Client: The target is Baseplate assembly protein W: MSGRGNTTTEPTNGVNMLGMDRNTGKPLSGVDHICQSIVDILTTPLGTRVMLPEYGSKLFDLVDNPTDPSLAMRIMMESAGAIARWEPRVRIDRINVLAVDIGKITILIIATDIETQQRLEFNNMELIF

The starting minibinder is: QDFEELEKEFENLIEAAQKGDNEKAEEIIEELIKKMEEISAKNPNFKWLYDEMIKFIKKIAKKIKQ

Here is the predicted structure of the unmutated complex.
Amino acid sequence: MSGRGNTTTEPTNGVNMLGMDRNTGKPLSGVDHICQSIVDILTTPLGTRVMLPEYGSKLFDLVDNPTDPSLAMRIMMESAGAIARWEPRVRIDRINVLAVDIGKITILIIATDIETQQRLEFNNMELIF
Amino acid sequence: QDFEELEKEFENLIEAAQKGDNEKAEEIIEELIKKMEEISAKNPNFKWLYDEMIKFIKKIAKKIKQ
Repeated sequence: MSGRGNTTTEPTNGVNMLGMDRNTGKPLSGVDHICQSIVDILTTPLGTRVMLPEYGSKLFDLVDNPTDPSLAMRIMMESAGAIARWEPRVRIDRINVLAVDIGKITILIIATDIETQQRLEFNNMELIF
Repeated sequence: QDFEELEKEFENLIEAAQKGDNEKAEEIIEELIKKMEEISAKNPNFKWLYDEMIKFIKKIAKKIKQ
């Protein structure tokens, strides 16, 4: 499944596109690549890529204390900034923090594909740290 | 888009509010709102984010004034 060039975890392509934006009209493989890129950016701690130490985000440092009253705000800020720096194919229009658990952040992202102007919805993006 | 300065100011605000230093918290709130409105005008793609940040700060300001 992971060897097909798409980010889906399901073996059945086109039958049930779990976690995919079904309303964009963009080929699912293109949306999958953008989704994969966003997840990779957000779950990669800074300094992890030796040749590109600024790649990634600081979200890893934020997931350790759910009692911070500003936590959702910090997640939105860091996510928006990291995606803007490292995923040039989209503009972020909205981020909602749906849940923060130990080692996991769940977010909703609304974005626009800059080339096609298609709306992209990532309704339940799970970020595992 | 670099949010490091704003993140520090958010930390300072939360710390001041938690310690009950309302005068300092109100100072930081005023500076943050002014700064975010200026940055938002220059970065319309992030207006949604600055609106959310201002909304959050205003909730803190409301609690301080009770």

Consultant: The structures and effects on binding discussed here are all computed predictions, not measurements.

Client: What does L49M do? The binder's Leu49, in helix 3, rests against the target's Met76 and Met77.

Consultant: It is predicted to impair binding, so Leu49 stays. Methionine meets the same residues, and the binder's Trp48 gains contact with target Met76, so the contacts don't explain the loss.

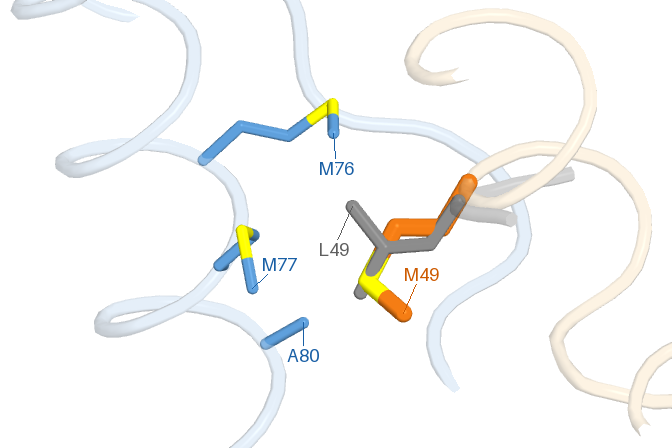
L49M beside target Met76, Met77 and Ala80, with the old side chain gray, the new one orange and the target's residues blue. Throughout, dashed lines are the polar contacts of just the one model drawn; the text counts only contacts that most of the models share.

Client: And E52H? Glu52, also in helix 3, only grazes target Met73.

Consultant: The prediction is impaired binding, and the edit is dropped. Histidine merely brushes target Met73 and Met76, perhaps too little to make up for removing the negative charge.

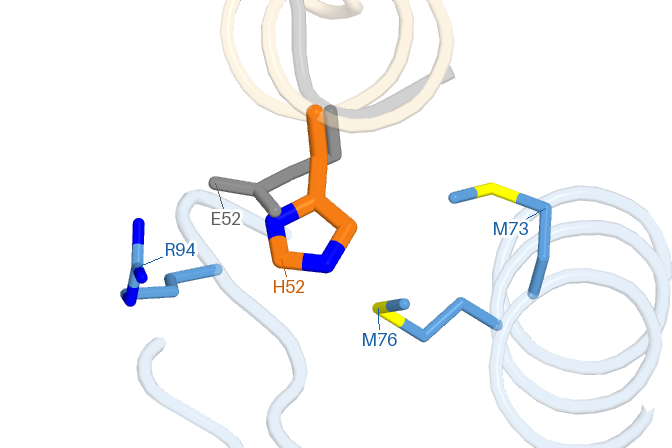
E52H with target Met73, Met76 and Arg94.

Client: What about E7V/E11L/L49I/F56M? In helix 1, Glu7 touches target Met77 near Glu78, and Glu11 forms a salt bridge with target Arg74. In helix 3, Leu49 meets target Met76 and Met77, while Phe56 covers target Pro69, Ser70 and Met73.

Consultant: This variant is predicted to impair binding greatly and is discarded. It cannot be placed reliably on the target, so there are no new contacts to interpret, and no single edit can be blamed.

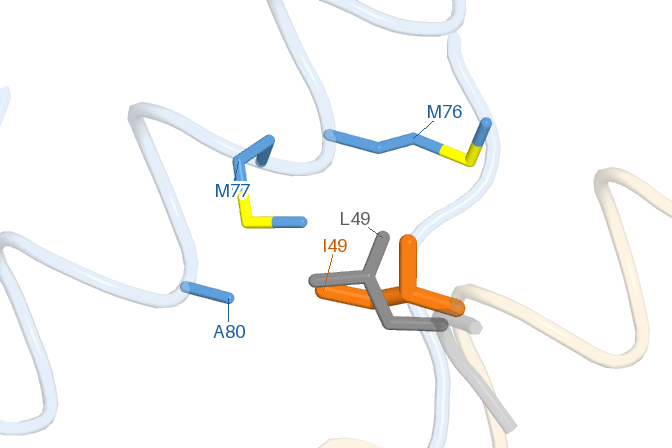
L49I with target Met76, Met77 and Ala80.

Client: How does F3M fare? Phe3, in helix 1, lies against target Met77 and Gly81.

Consultant: Binding is predicted to be impaired, so Phe3 remains. Methionine keeps target Met77 but loses Gly81. Elsewhere, binder Trp48 gains target Met76 and binder Phe56 loses target Pro69. A broad ring may better cover the shallow surface that a glycine leaves.

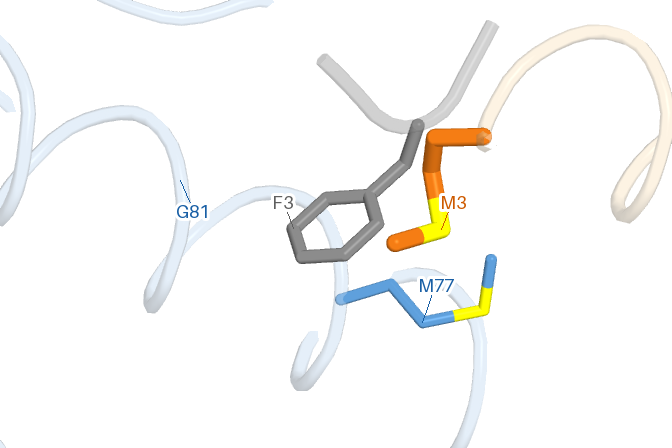
F3M with target Met77 and Gly81.

Client: What of F3L/N45I/L49I/F56H? It replaces the packing side chains Phe3, Leu49 and Phe56, along with the binder's loop residue Asn45, which touches target Arg91.

Consultant: Together they are predicted to impair binding severely, and the starting design stands. No dependable bound arrangement emerges. Reshaping so much of the surface may spoil the fit, but the individual effects are unknown.

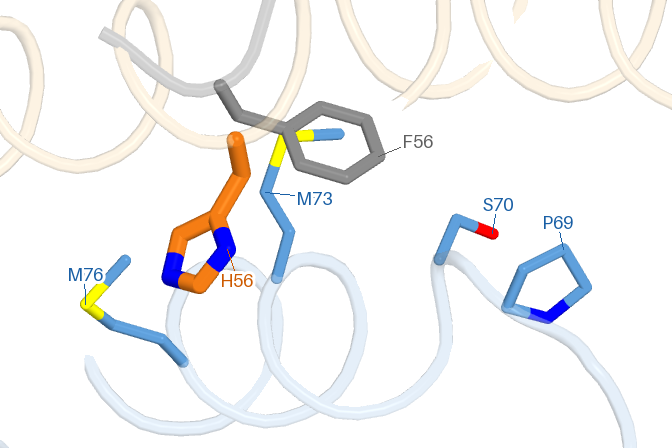
F56H with target Pro69, Ser70, Met73 and Met76.

Client: And F56S alone, replacing the ring over target Pro69, Ser70 and Met73?

Consultant: That is predicted to impair binding and is not kept. Serine reaches only target Met73, and is probably too small and polar to cover this patch.

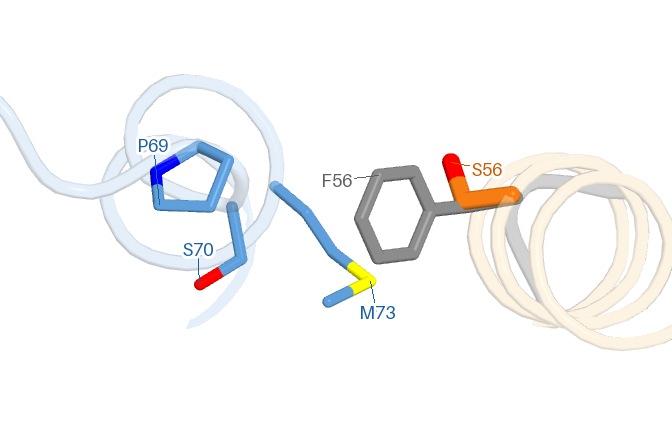
F56S with target Pro69, Ser70 and Met73.

Client: What does F56D do in place of that same ring?

Consultant: Aspartate is also predicted to impair binding, so Phe56 stays. Again only the contact with target Met73 survives. Both replacements suggest that lost coverage is the problem, and a charge beside methionine may add a cost.

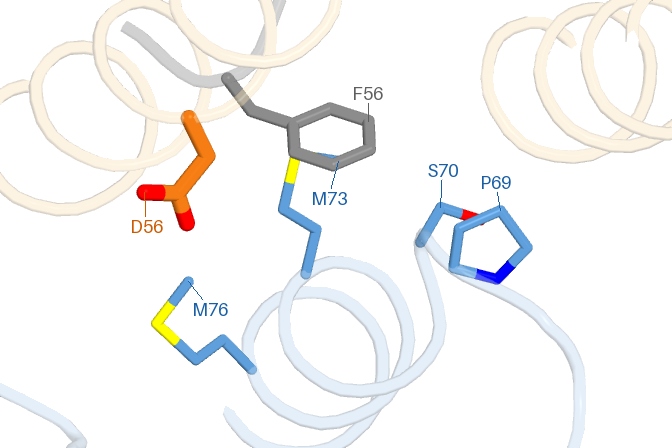
F56D with target Pro69, Ser70, Met73 and Met76.

Client: How about E7K? The binder's Glu7 leans on target Met77, close to the negatively charged Glu78.

Consultant: It is predicted to improve binding and gives the best design so far. Lysine keeps target Met77 and forms a salt bridge with Glu78, probably turning repulsion into attraction. Binder Phe10 and Phe46 also pick up target Ser70 and Ala84 respectively, while binder Phe56 loses target Pro69.

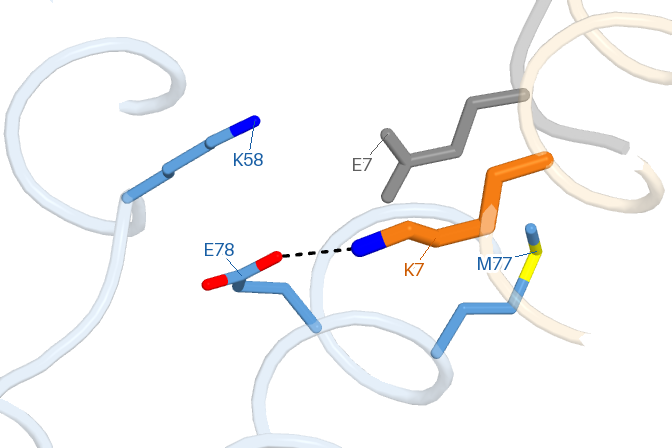
E7K with target Lys58, Met77 and Glu78.

Client: With Lys7 in place, what does L49M do? Leu49 still sits against target Met76 and Met77.

Consultant: Impaired binding is predicted here too, so leucine is retained. Methionine has the same partners, which leaves the loss unexplained.

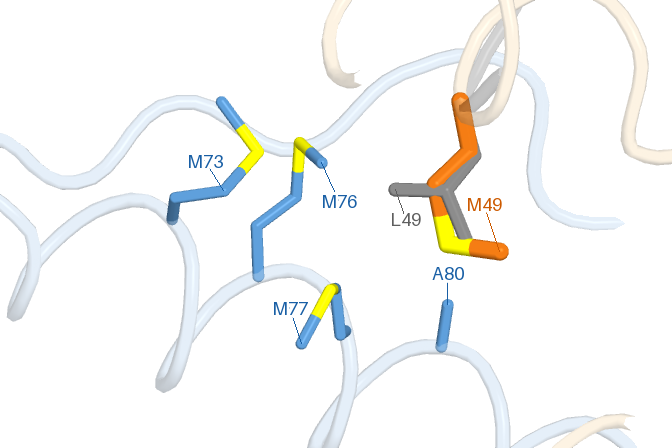
L49M with target Met73, Met76, Met77 and Ala80.

Client: And F3H, changing the ring that covers target Met77 and Gly81?

Consultant: Predicted binding is essentially unchanged, and Phe3 stays. Histidine loses target Gly81 but touches Met77 and hydrogen bonds to its backbone. That bond may offset the lost packing, a compensation that F3M lacks.

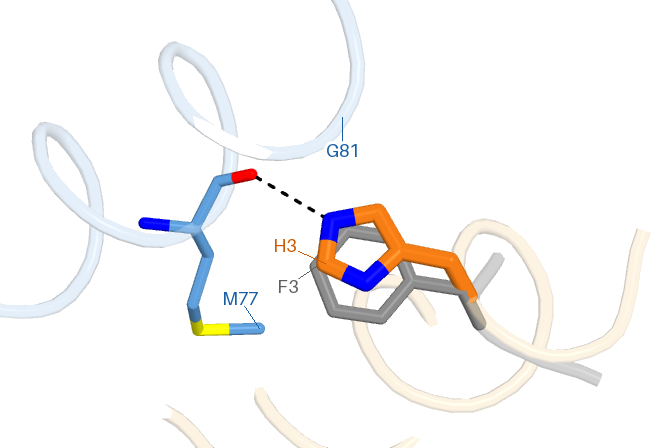
F3H with target Met77 and Gly81.

Client: What about K34R? Lys34, in helix 2, has no lasting contact with the target.

Consultant: The edit is predicted to leave binding about the same and is not carried forward. Arginine doesn't engage the target either, as might be expected for a charge-preserving swap away from the interface.

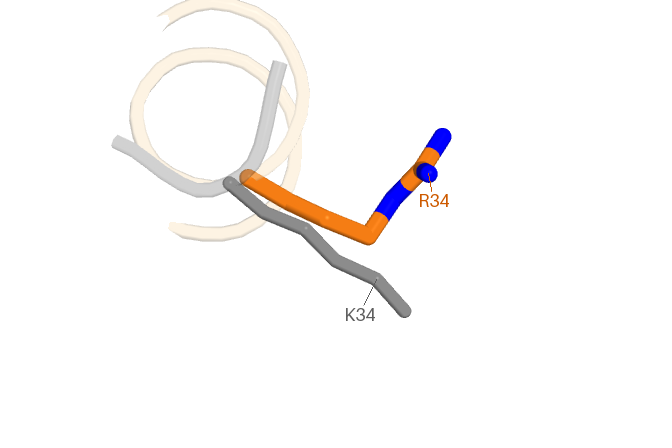
K34R, with no target residue close enough to be drawn.

Client: How does E4L/Q18Y/N45L/F46D fare? In helix 1, Glu4 grazes target Lys58 and Gln18 has no steady partner. In the loop, Asn45 touches target Arg91, and Phe46 covers target Ala80 and Ala84.

Consultant: The combination is predicted to impair binding sharply and is dropped. Leu45 still meets target Arg91, but Leu4, Tyr18 and Asp46 make no lasting contact. Binder Phe10, Trp48 and Leu49 also lose target Ser70, Ala80 and Met77 respectively. Putting a charge where a ring covered alanines is a plausible cause, though no variant isolates it.

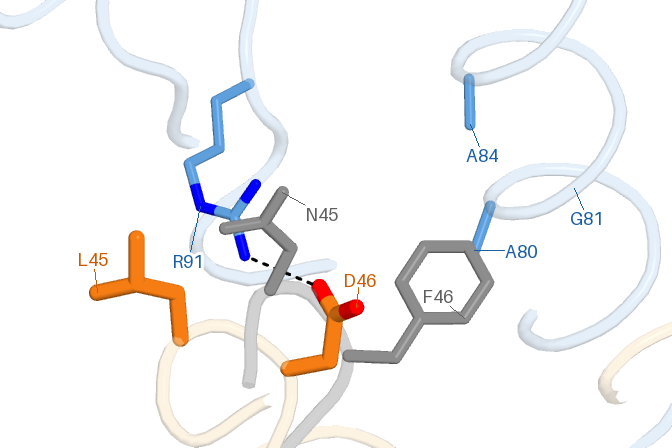
F46D and N45L with target Ala80, Gly81, Ala84 and Arg91.

Client: And K7L/F10V/I14T/E52R? Lys7 touches target Met77 and pairs with Glu78. Further along helix 1, Phe10 meets target Ser70, Met73 and Met77, and Ile14 meets target Ser70. In this design, Glu52 touches target Met76 and forms a salt bridge with Arg94.

Consultant: Binding is predicted to be greatly impaired, so none is kept. Val10 and Thr14 lose steady contact, and Leu7 lies against target Arg74 and Met77 without a salt bridge. Arg52 keeps target Met76 but trades the Arg94 bridge for hydrogen bonds to Asn96 and the Ile95 backbone, while binder Glu4 pairs with target Lys58. The lost packing and charge pairs probably outweigh those gains.

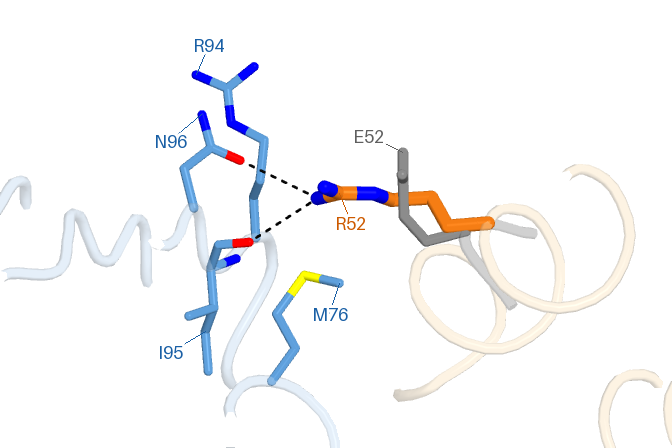
E52R with target Met76, Arg94, Ile95 and Asn96.

Client: What does L6V/E11D/Q18R/M53L do? Leu6 and Gln18, in helix 1, have no steady target partners. Glu11 pairs with target Arg74, and Met53, in helix 3, rests on target Met73 and Met77.

Consultant: This variant is predicted to improve binding and becomes the best design so far. Asp11 keeps the salt bridge, Leu53 meets the same methionines, and Val6 and Arg18 remain unengaged. Binder Phe10 gains target Arg74. The fit may be subtly closer, but no edit can be credited individually.

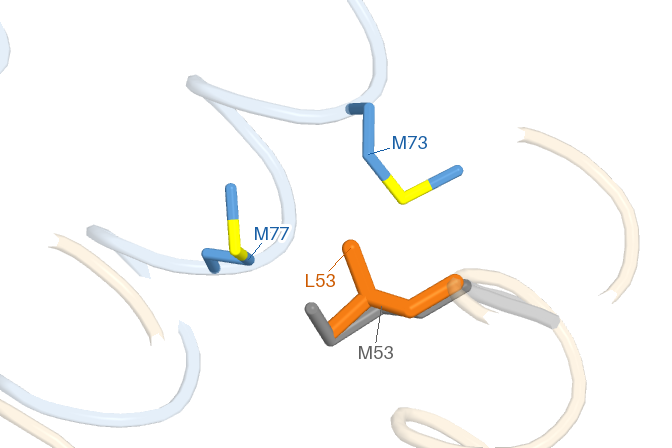
M53L with target Met73 and Met77.

Client: What does L49M do on this design, where Leu49 again touches target Met76 and Met77?

Consultant: Here it is predicted to improve binding, and it is carried forward. Met49 keeps those partners, and binder Leu53 gains target Met76. The same edit is predicted to impair binding in both designs with Met53, so methionine may fit better with leucine a helical turn away. That is an inference, since three other edits arrive with M53L.

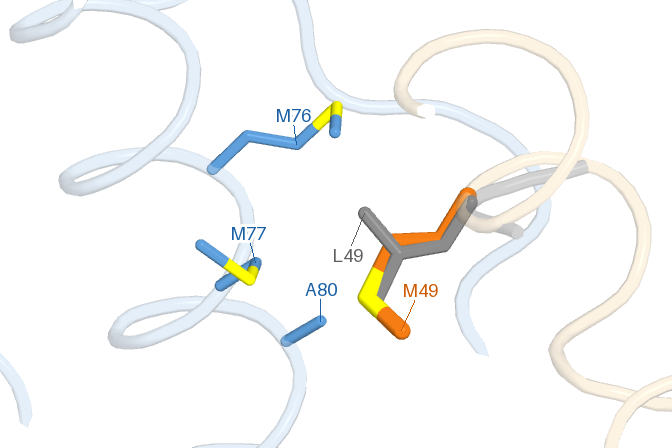
L49M with target Met76, Met77 and Ala80.

Client: And K7R/F10R/N45Q/L53M? Lys7 meets target Met77 and Glu78, and Phe10 covers target Ser70, Met73, Arg74 and Met77. Asn45 touches target Arg91, and Leu53 lies against target Met73, Met76 and Met77.

Consultant: These edits are predicted to impair binding greatly and are discarded. Arg7 keeps its partners but sits near the positive target Lys58. Arg10 touches only target Met73 and Arg74, bringing like charges together. Gln45 just skims target Arg91 and Ile92, while Met53 keeps leucine's contacts. Repulsion and lost aromatic packing are likely contributors, though the edits can't be separated.

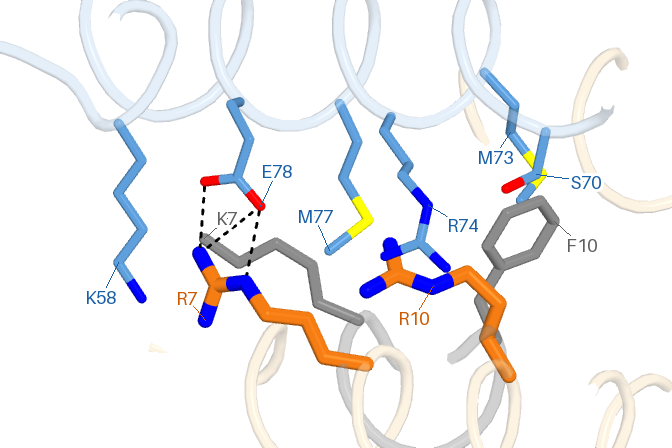
F10R and K7R with target Lys58, Ser70, Met73, Arg74, Met77 and Glu78.

Client: Which design is best overall?

Consultant: The one carrying L6V/E7K/E11D/Q18R/L49M/M53L. These edits are predicted to improve binding greatly over the start, and the interface is modelled with confidence. Its sequence is: QDFEEVKKEFDNLIEAARKGDNEKAEEIIEELIKKMEEISAKNPNFKWMYDELIKFIKKIAKKIKQ

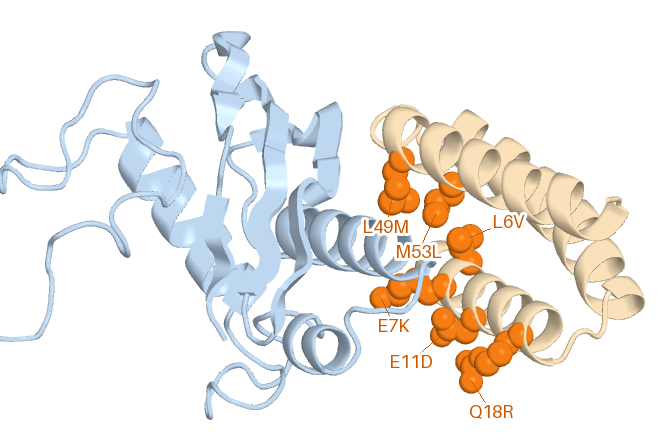
The whole final complex, with the target pale blue, the binder pale orange and the side chains that differ from the start as orange spheres.

Client: What does this target want from a binder?

Consultant: The predictions favor hydrophobic cover for the target's helical Met73, Met76 and Met77, supplied by binder Phe3, Phe10, Met49, Leu53 and Phe56. Position 3 tolerates histidine, and Met49 is favored only in the design that includes Leu53 and its accompanying edits.

Around that core, binder Ile14 meets target Ser70, binder Phe46 covers target Ala80 and Ala84, and binder Asn45 touches target Arg91. Binder Trp48 spans the target's helix and strand and hydrogen bonds to the Ile92 backbone, though no variant tests it. Complementary charges are favored too: lysine at position 7 for target Glu78, and an acidic residue at 11 for target Arg74.

The predictions argue against small polar residues at binder position 56, methionine at 3 and histidine at 52. Less certainly, because the evidence comes from combined edits, they disfavor giving up the aromatic rings at 10 and 46 or placing a positive charge beside target Arg74.